Mutating a minibinder against Helicobacter acinonychis ribonuclease H

The target is ribonuclease H from Helicobacter acinonychis: MQEIEIFCDGSSLGNPGPGGYAAILRYKDKEKIISGGEKFTTNNRMELRALNEALKILKRPCHITLYSDSQYVCQAINVWLIGWQKKNFAKVKNVDLWKEFLEVSKGHSIVAIWIKGHNGHAQNERCDSLAKLEAQKWVKTTT

The starting design is a three-helix minibinder of 63 residues: DLREIYRRAREQARGMTREQLERFLRRVLRAYRRARRRGNTRRYRIFLVMYRALRRYKREYFQ

This is the structural model for those sequences.
Amino acid sequence: MQEIEIFCDGSSLGNPGPGGYAAILRYKDKEKIISGGEKFTTNNRMELRALNEALKILKRPCHITLYSDSQYVCQAINVWLIGWQKKNFAKVKNVDLWKEFLEVSKGHSIVAIWIKGHNGHAQNERCDSLAKLEAQKWVKTTT
Amino acid sequence: DLREIYRRAREQARGMTREQLERFLRRVLRAYRRARRRGNTRRYRIFLVMYRALRRYKREYFQ
Repeated sequence: MQEIEIFCDGSSLGNPGPGGYAAILRYKDKEKIISGGEKFTTNNRMELRALNEALKILKRPCHITLYSDSQYVCQAINVWLIGWQKKNFAKVKNVDLWKEFLEVSKGHSIVAIWIKGHNGHAQNERCDSLAKLEAQKWVKTTT
Repeated sequence: DLREIYRRAREQARGMTREQLERFLRRVLRAYRRARRRGNTRRYRIFLVMYRALRRYKREYFQ
């Protein structure tokens, strides 16, 4: 199986509000960048959507190292998700995106590395900037 | 920075039961062994640091 690095970030301009996501997929010396957004969302939803959209790009099973500054996403992937599945996601937020994650992550192995935002991780800083730019595209400027 | 990875791994462990921590340790150990076998020095160091942080936390707080 191939070894893939994924760098993710999400941002929103309110709770809920306009939001954006970005991810960078890195394989050896090649990178692929994706981004997008939506009009009414939250920061946690954009963090998870970044990952889901990145996983949809992969065409075969991979060993994935995820770099994210989101404690929510990292703890869920590393620890909580198994328990949430056992309880059929009772009292869990963002269930639609977590169920999507289970589908798009099938066959992959994923370990999340929880990193500090805005410090020492160039790819995550790129993702942060792109996510904020995407969020701005969804800000309504009409009167 | 490997020191930040160490601290963050310990902080993540605070939210875990013994069973959750042991399960995650096994996943991290597998990732470490894969990276070592493939000669990926950067990734091997990251997983080693995580493994050490989690194992030390287990010893300190779960016996």

The site combines exposed strands, which carry target Glu3, Glu5, Thr65, Tyr67 and Ile110 to Trp114, with a helical stretch around target Gln75 to Val79 and a loop bearing target Lys116. Every structure and binding outcome here is computed, and none is measured.

Mutations always refer to the binder. Each variant is built on, and compared with, the best design so far, called the reference.

1. As far as binding the target goes, p.Phe24Asn is predicted to be highly detrimental. In the reference, this helix 2 ring rests against target Asn78 and Val111. With asparagine, the binder cannot be placed reliably, which suggests that a small polar group cannot replace the nonpolar surface. The reference stays.

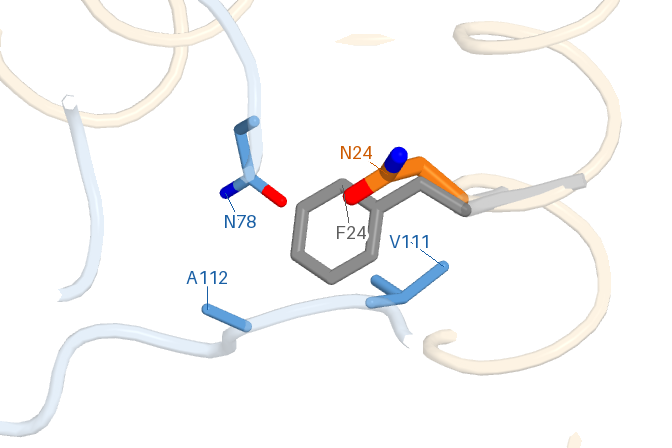
Binder p.Phe24Asn, with the old binder overlaid on the new pose, shows the old side chain in gray, the new in orange, and target Asn78, Val111 and Ala112 in blue. Throughout, dashed lines are the polar contacts of just the one model drawn; only those that persist from model to model count as bonds in the text.

2. For p.Glu4Gln with p.Arg8Val, the predicted outcome is a loss of affinity. In helix 1, Gln4 keeps the hydrogen bond to the backbone of target Lys116 and adds one to target His121. Val8 still touches target Trp114 and Lys116 but loses arginine's packing and backbone hydrogen bond at target Ile115. Either mutation could be responsible, and both are dropped.

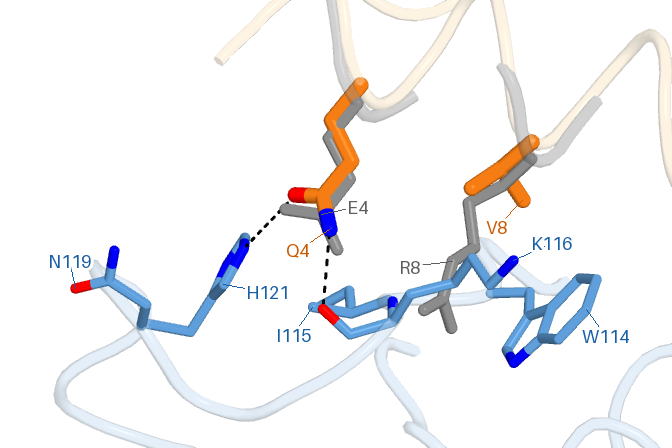
Binder p.Arg8Val and p.Glu4Gln are shown with target Trp114, Ile115, Lys116 and His121.

3. My read on p.Arg8Tyr with p.Arg43Lys is a probable loss in predicted affinity. Tyr8 retains arginine's packing but hydrogen-bonds to target Asn119 instead of the Ile115 backbone. Lys43, in helix 3, preserves the salt bridge to target Glu3. Elsewhere, binder Ile5 leaves target Ile113, so a shift along helix 1 may contribute. Neither mutation is kept.

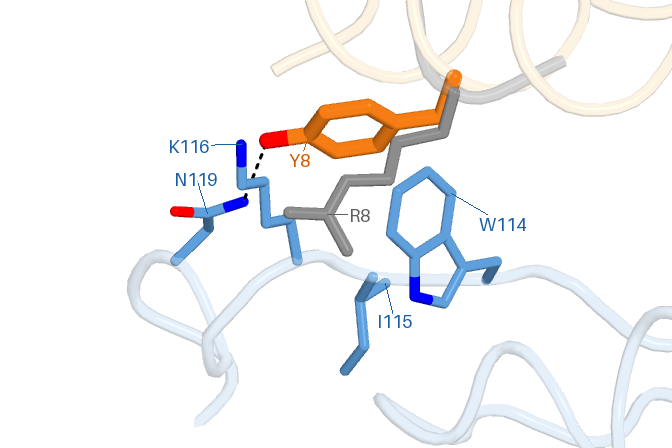
Binder p.Arg8Tyr is shown with target Trp114, Ile115, Lys116 and Asn119.

4. Against the reference, p.Glu4Ser with p.Arg42Lys is modelled as weaker. The short Ser4 touches target Lys116 without bonding to its backbone. Lys42, in helix 3, loses the salt bridge to target Glu5, so conserving a charge does not guarantee conserving a contact. The two effects cannot be separated, and the reference stands.

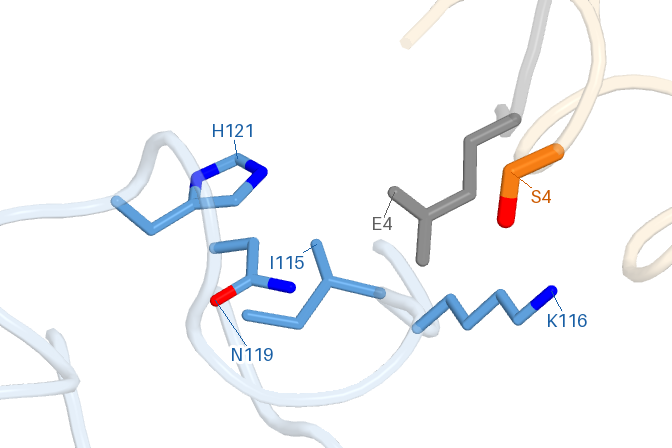
Binder p.Glu4Ser is shown with target Lys116, Asn119 and His121.

5. On this prediction, p.Arg27Phe with p.Arg38Met would make binding much weaker. In helix 2, Arg27 donates hydrogen bonds to the backbone of target Asn78 and Ile110, whereas phenylalanine only lies against target Ile110 and Val111. Met38 gives up the salt bridge to target Glu3 and the bond to the backbone of target Met1. Losing these polar links plausibly explains the drop, and the pair is discarded.

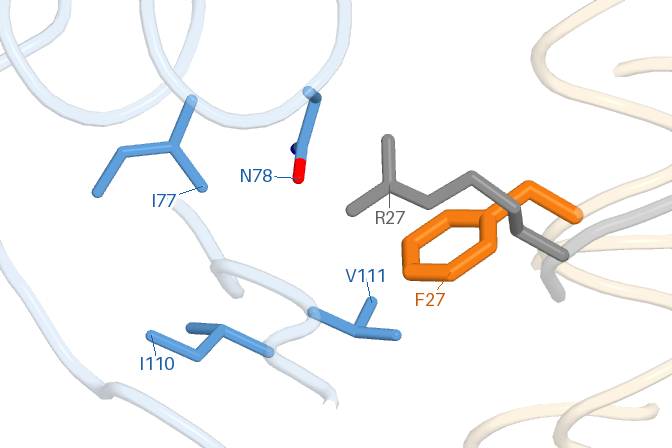
Binder p.Arg27Phe is shown with target Asn78, Ile110 and Val111.

6. For target binding, p.Met50Val is predicted to be beneficial. Met50 in helix 3 sits against target Ile113, which the shorter valine only grazes. No new contact explains the gain, although a compact side chain may let its neighbours settle more easily. This variant becomes the reference.

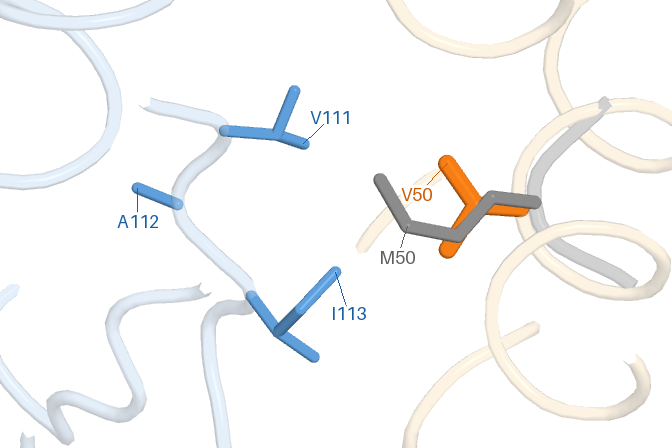
Binder p.Met50Val is shown with target Val111, Ala112 and Ile113.

7. For p.Phe24Asn with p.Arg27Lys, the predicted outcome is a large loss of affinity. The original residues together engage target Asn78, Ile110 and Val111, while the variant has no dependable binding geometry. Since p.Phe24Asn did the same alone, it is probably sufficient to cause this. Both mutations are dropped.

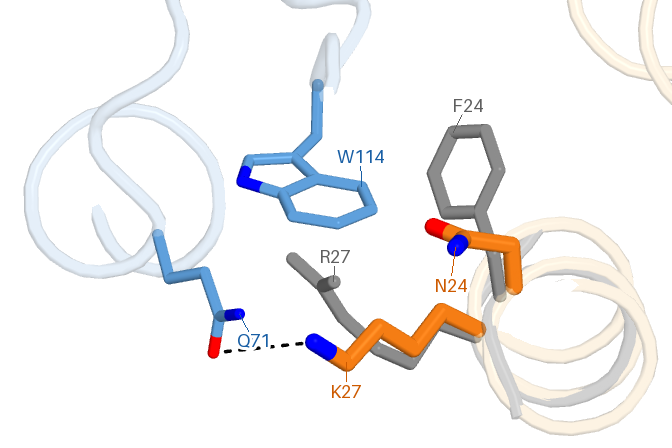
Binder p.Arg27Lys and p.Phe24Asn are shown with target Gln71 and Trp114, the old binder overlaid on the new pose.

8. My read on p.Arg43His is probably no real difference in computed affinity. Histidine replaces the salt bridge to target Glu3 with hydrogen bonds to target Glu3 and Glu5, and still leans on the latter. The salt bridge therefore seems replaceable. The reference keeps Arg43.

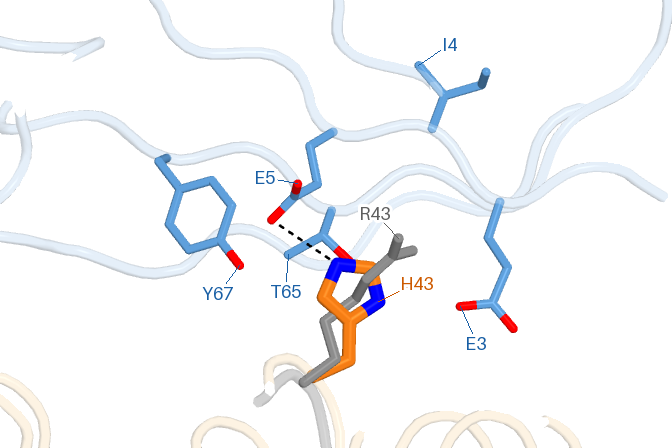
Binder p.Arg43His is shown with target Glu3, Glu5 and Thr65.

9. Compared with the reference, p.Arg27Lys is modelled as slightly weaker. Lysine holds the backbone of target Ile110 and touches target Val111, but lets go of target Asn78. Binder Phe24 and Phe47 also lose their packing on target Val111. Arginine's branched head seems better suited to bridging separate backbone sites, and it stays.

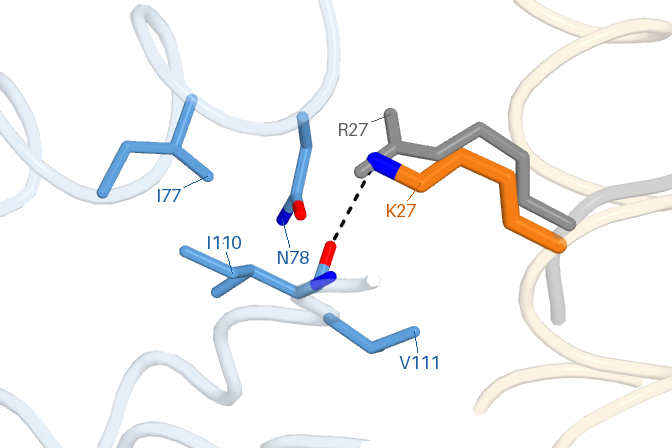
Binder p.Arg27Lys is shown with target Asn78, Ile110 and Val111.

10. On this prediction, p.Arg8Trp with p.Gly15Met would make binding weaker. Trp8 trades the bond to the target Ile115 backbone for one to target Gln71, and lies against target Ile113 and Trp114. Met15, in helix 1, reaches target Gln75 and Trp80, where glycine had no lasting contact. However, binder Gln12 loses its hydrogen bonds to target Gln75, perhaps because the added bulk crowds it. Neither mutation is kept.

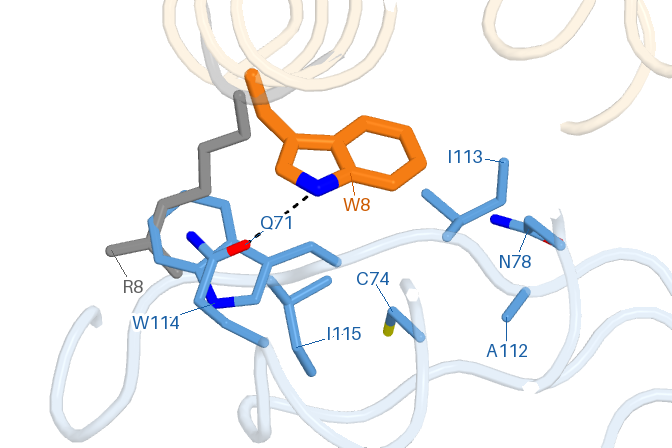
Binder p.Arg8Trp is shown with target Gln71, Ile113 and Trp114.

11. As far as predicted binding goes, p.Arg8Asn is neutral. Asparagine bonds to the backbone of target Trp114 instead of Ile115, and binder Glu11 gains a salt bridge to target Lys116. These gains may offset losses such as the packing of binder Ile5 on target Ile113. The reference is unchanged.

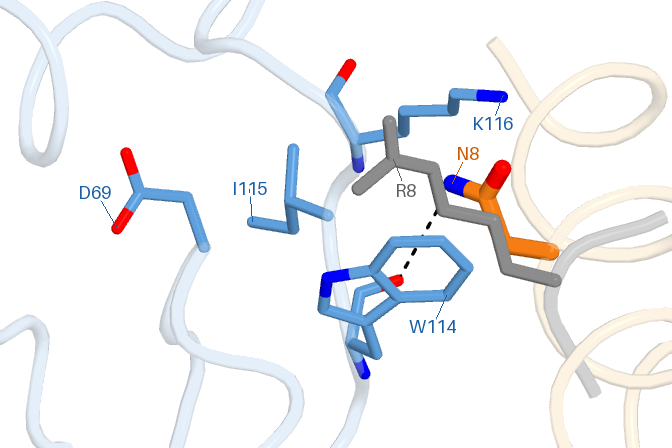
Binder p.Arg8Asn is shown with target Trp114, Ile115 and Lys116.

12. For p.Phe47Asn, the predicted outcome is a large loss of affinity. This helix 3 ring covers target Thr65, Val111 and Ile113 in the starting design, and with asparagine no trustworthy pose emerges. As at binder position 24, a large hydrophobic group appears to anchor the interface. Phe47 stays.

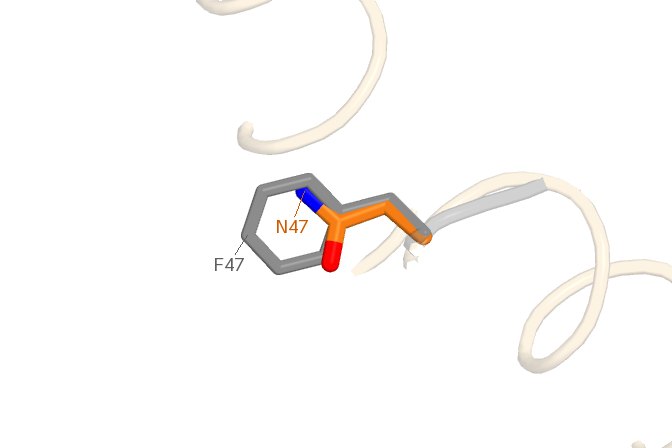
Binder p.Phe47Asn is shown with the old binder overlaid on the new pose and no target residue near enough to draw.

13. My read on p.Arg43Leu is a probable gain in predicted affinity. Leucine forfeits the salt bridge to target Glu3, remains against target Glu5 and adds contact with target Thr65. Exposed salt bridges compete with water, so nonpolar packing may be worth more here. The mutation joins Val50 in the new reference.

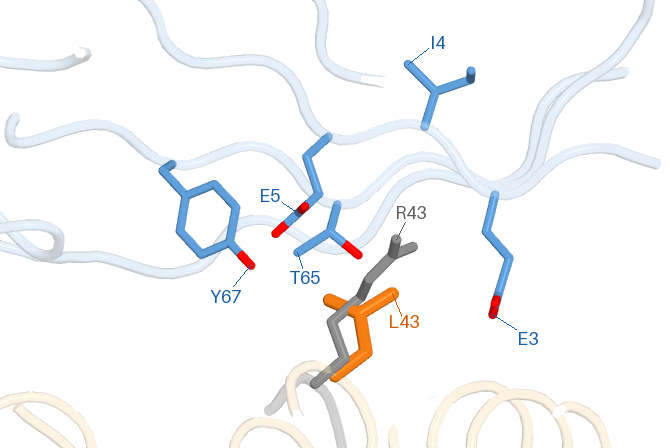
Binder p.Arg43Leu is shown with target Glu3, Glu5 and Thr65.

14. Against the reference, p.Arg8Gln with p.Arg27Ala is modelled as far weaker. Gln8 keeps arginine's packing and moves its hydrogen bond to the backbone of target Lys116. Ala27 cannot bond to target Asn78 or Ile110 and only brushes target Val111. Position 27 is the likelier cause, given variant 9, but it is not isolated here. Both mutations are dropped.

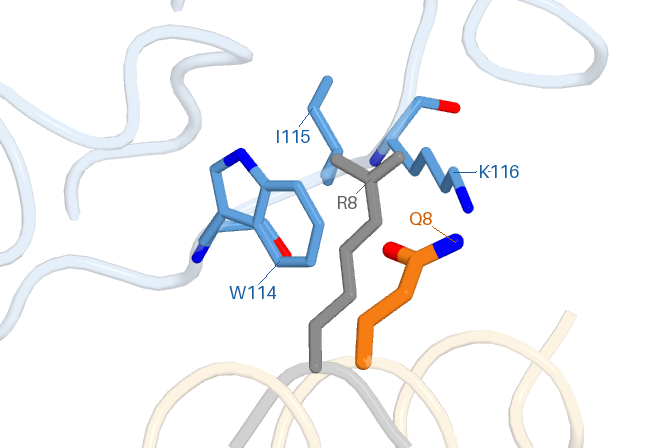
Binder p.Arg8Gln is shown with target Trp114, Ile115 and Lys116.

15. On this prediction, p.Arg8Asn with p.Gln12Met would make binding slightly stronger. Asn8 again bonds to the backbone of target Trp114, while binder Glu11 pairs with target Lys116. Met12, in helix 1, lacks glutamine's side-chain hydrogen bond to target Gln75, but keeps the other contacts and reaches target Cys74. The small gain belongs to the pair, and both enter the reference.

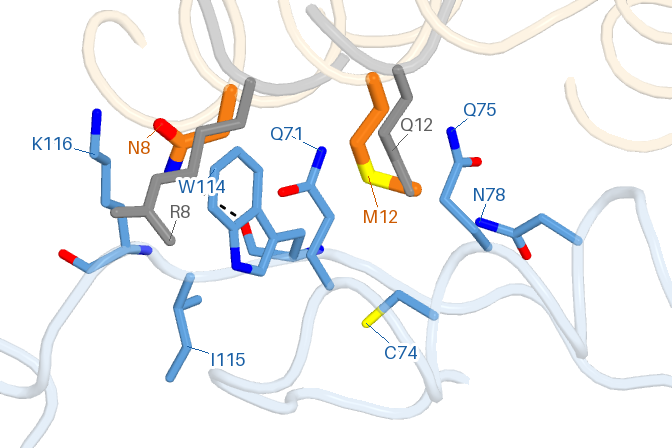
Binder p.Gln12Met and p.Arg8Asn are shown with target Cys74, Gln75, Trp114 and Lys116.

16. For target binding, the reversion p.Met12Gln is predicted to be neutral. Glutamine loses target Cys74 but still rests on target Gln75 and Trp114. Methionine alone is thus unlikely to explain the preceding gain. The reference keeps Met12.

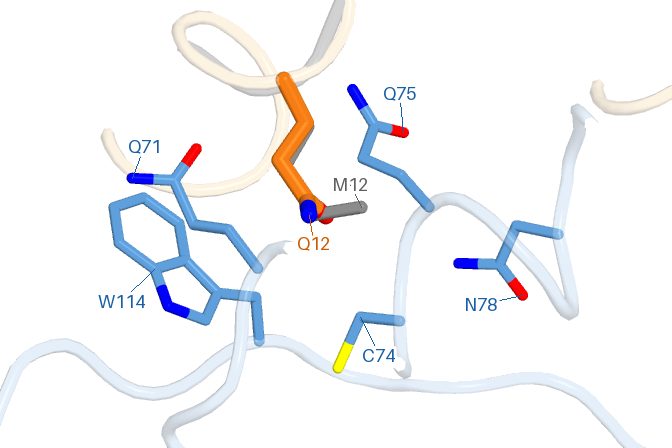
Binder p.Met12Gln is shown with target Cys74, Gln75 and Trp114.

The best design is variant 15, which carries p.Arg8Asn, p.Gln12Met, p.Arg43Leu and p.Met50Val. It is predicted to bind far better than the start, with a confidently modelled interface.

Its sequence is: DLREIYRNAREMARGMTREQLERFLRRVLRAYRRARRRGNTRLYRIFLVVYRALRRYKREYFQ

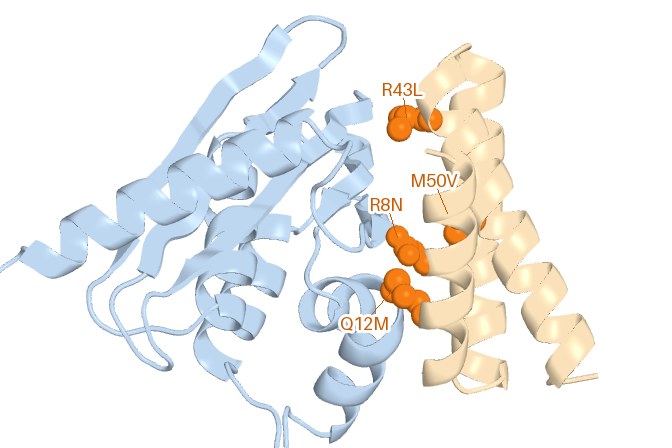
The final complex shows the target in pale blue, the binder in pale orange, and the side chains that differ from the start as orange spheres.

Against this target, the predictions favor large hydrophobic side chains at binder positions 24 and 47, where phenylalanines flank target Val111. They also favor arginine at position 27, bridging the backbone of target Asn78 and Ile110. In helix 3, they prefer leucine to arginine at position 43 and valine to methionine at position 50.

In helix 1, position 8 accepts arginine or asparagine, both of which bond to the target backbone, and position 12 accepts methionine or glutamine. Binder Glu4, Arg38 and Arg42 seem worth keeping, although each was changed only as part of a pair. The predictions argue against making either phenylalanine small and polar, removing the hydrogen bond donors at position 27 and, less certainly, placing valine or an aromatic ring at position 8.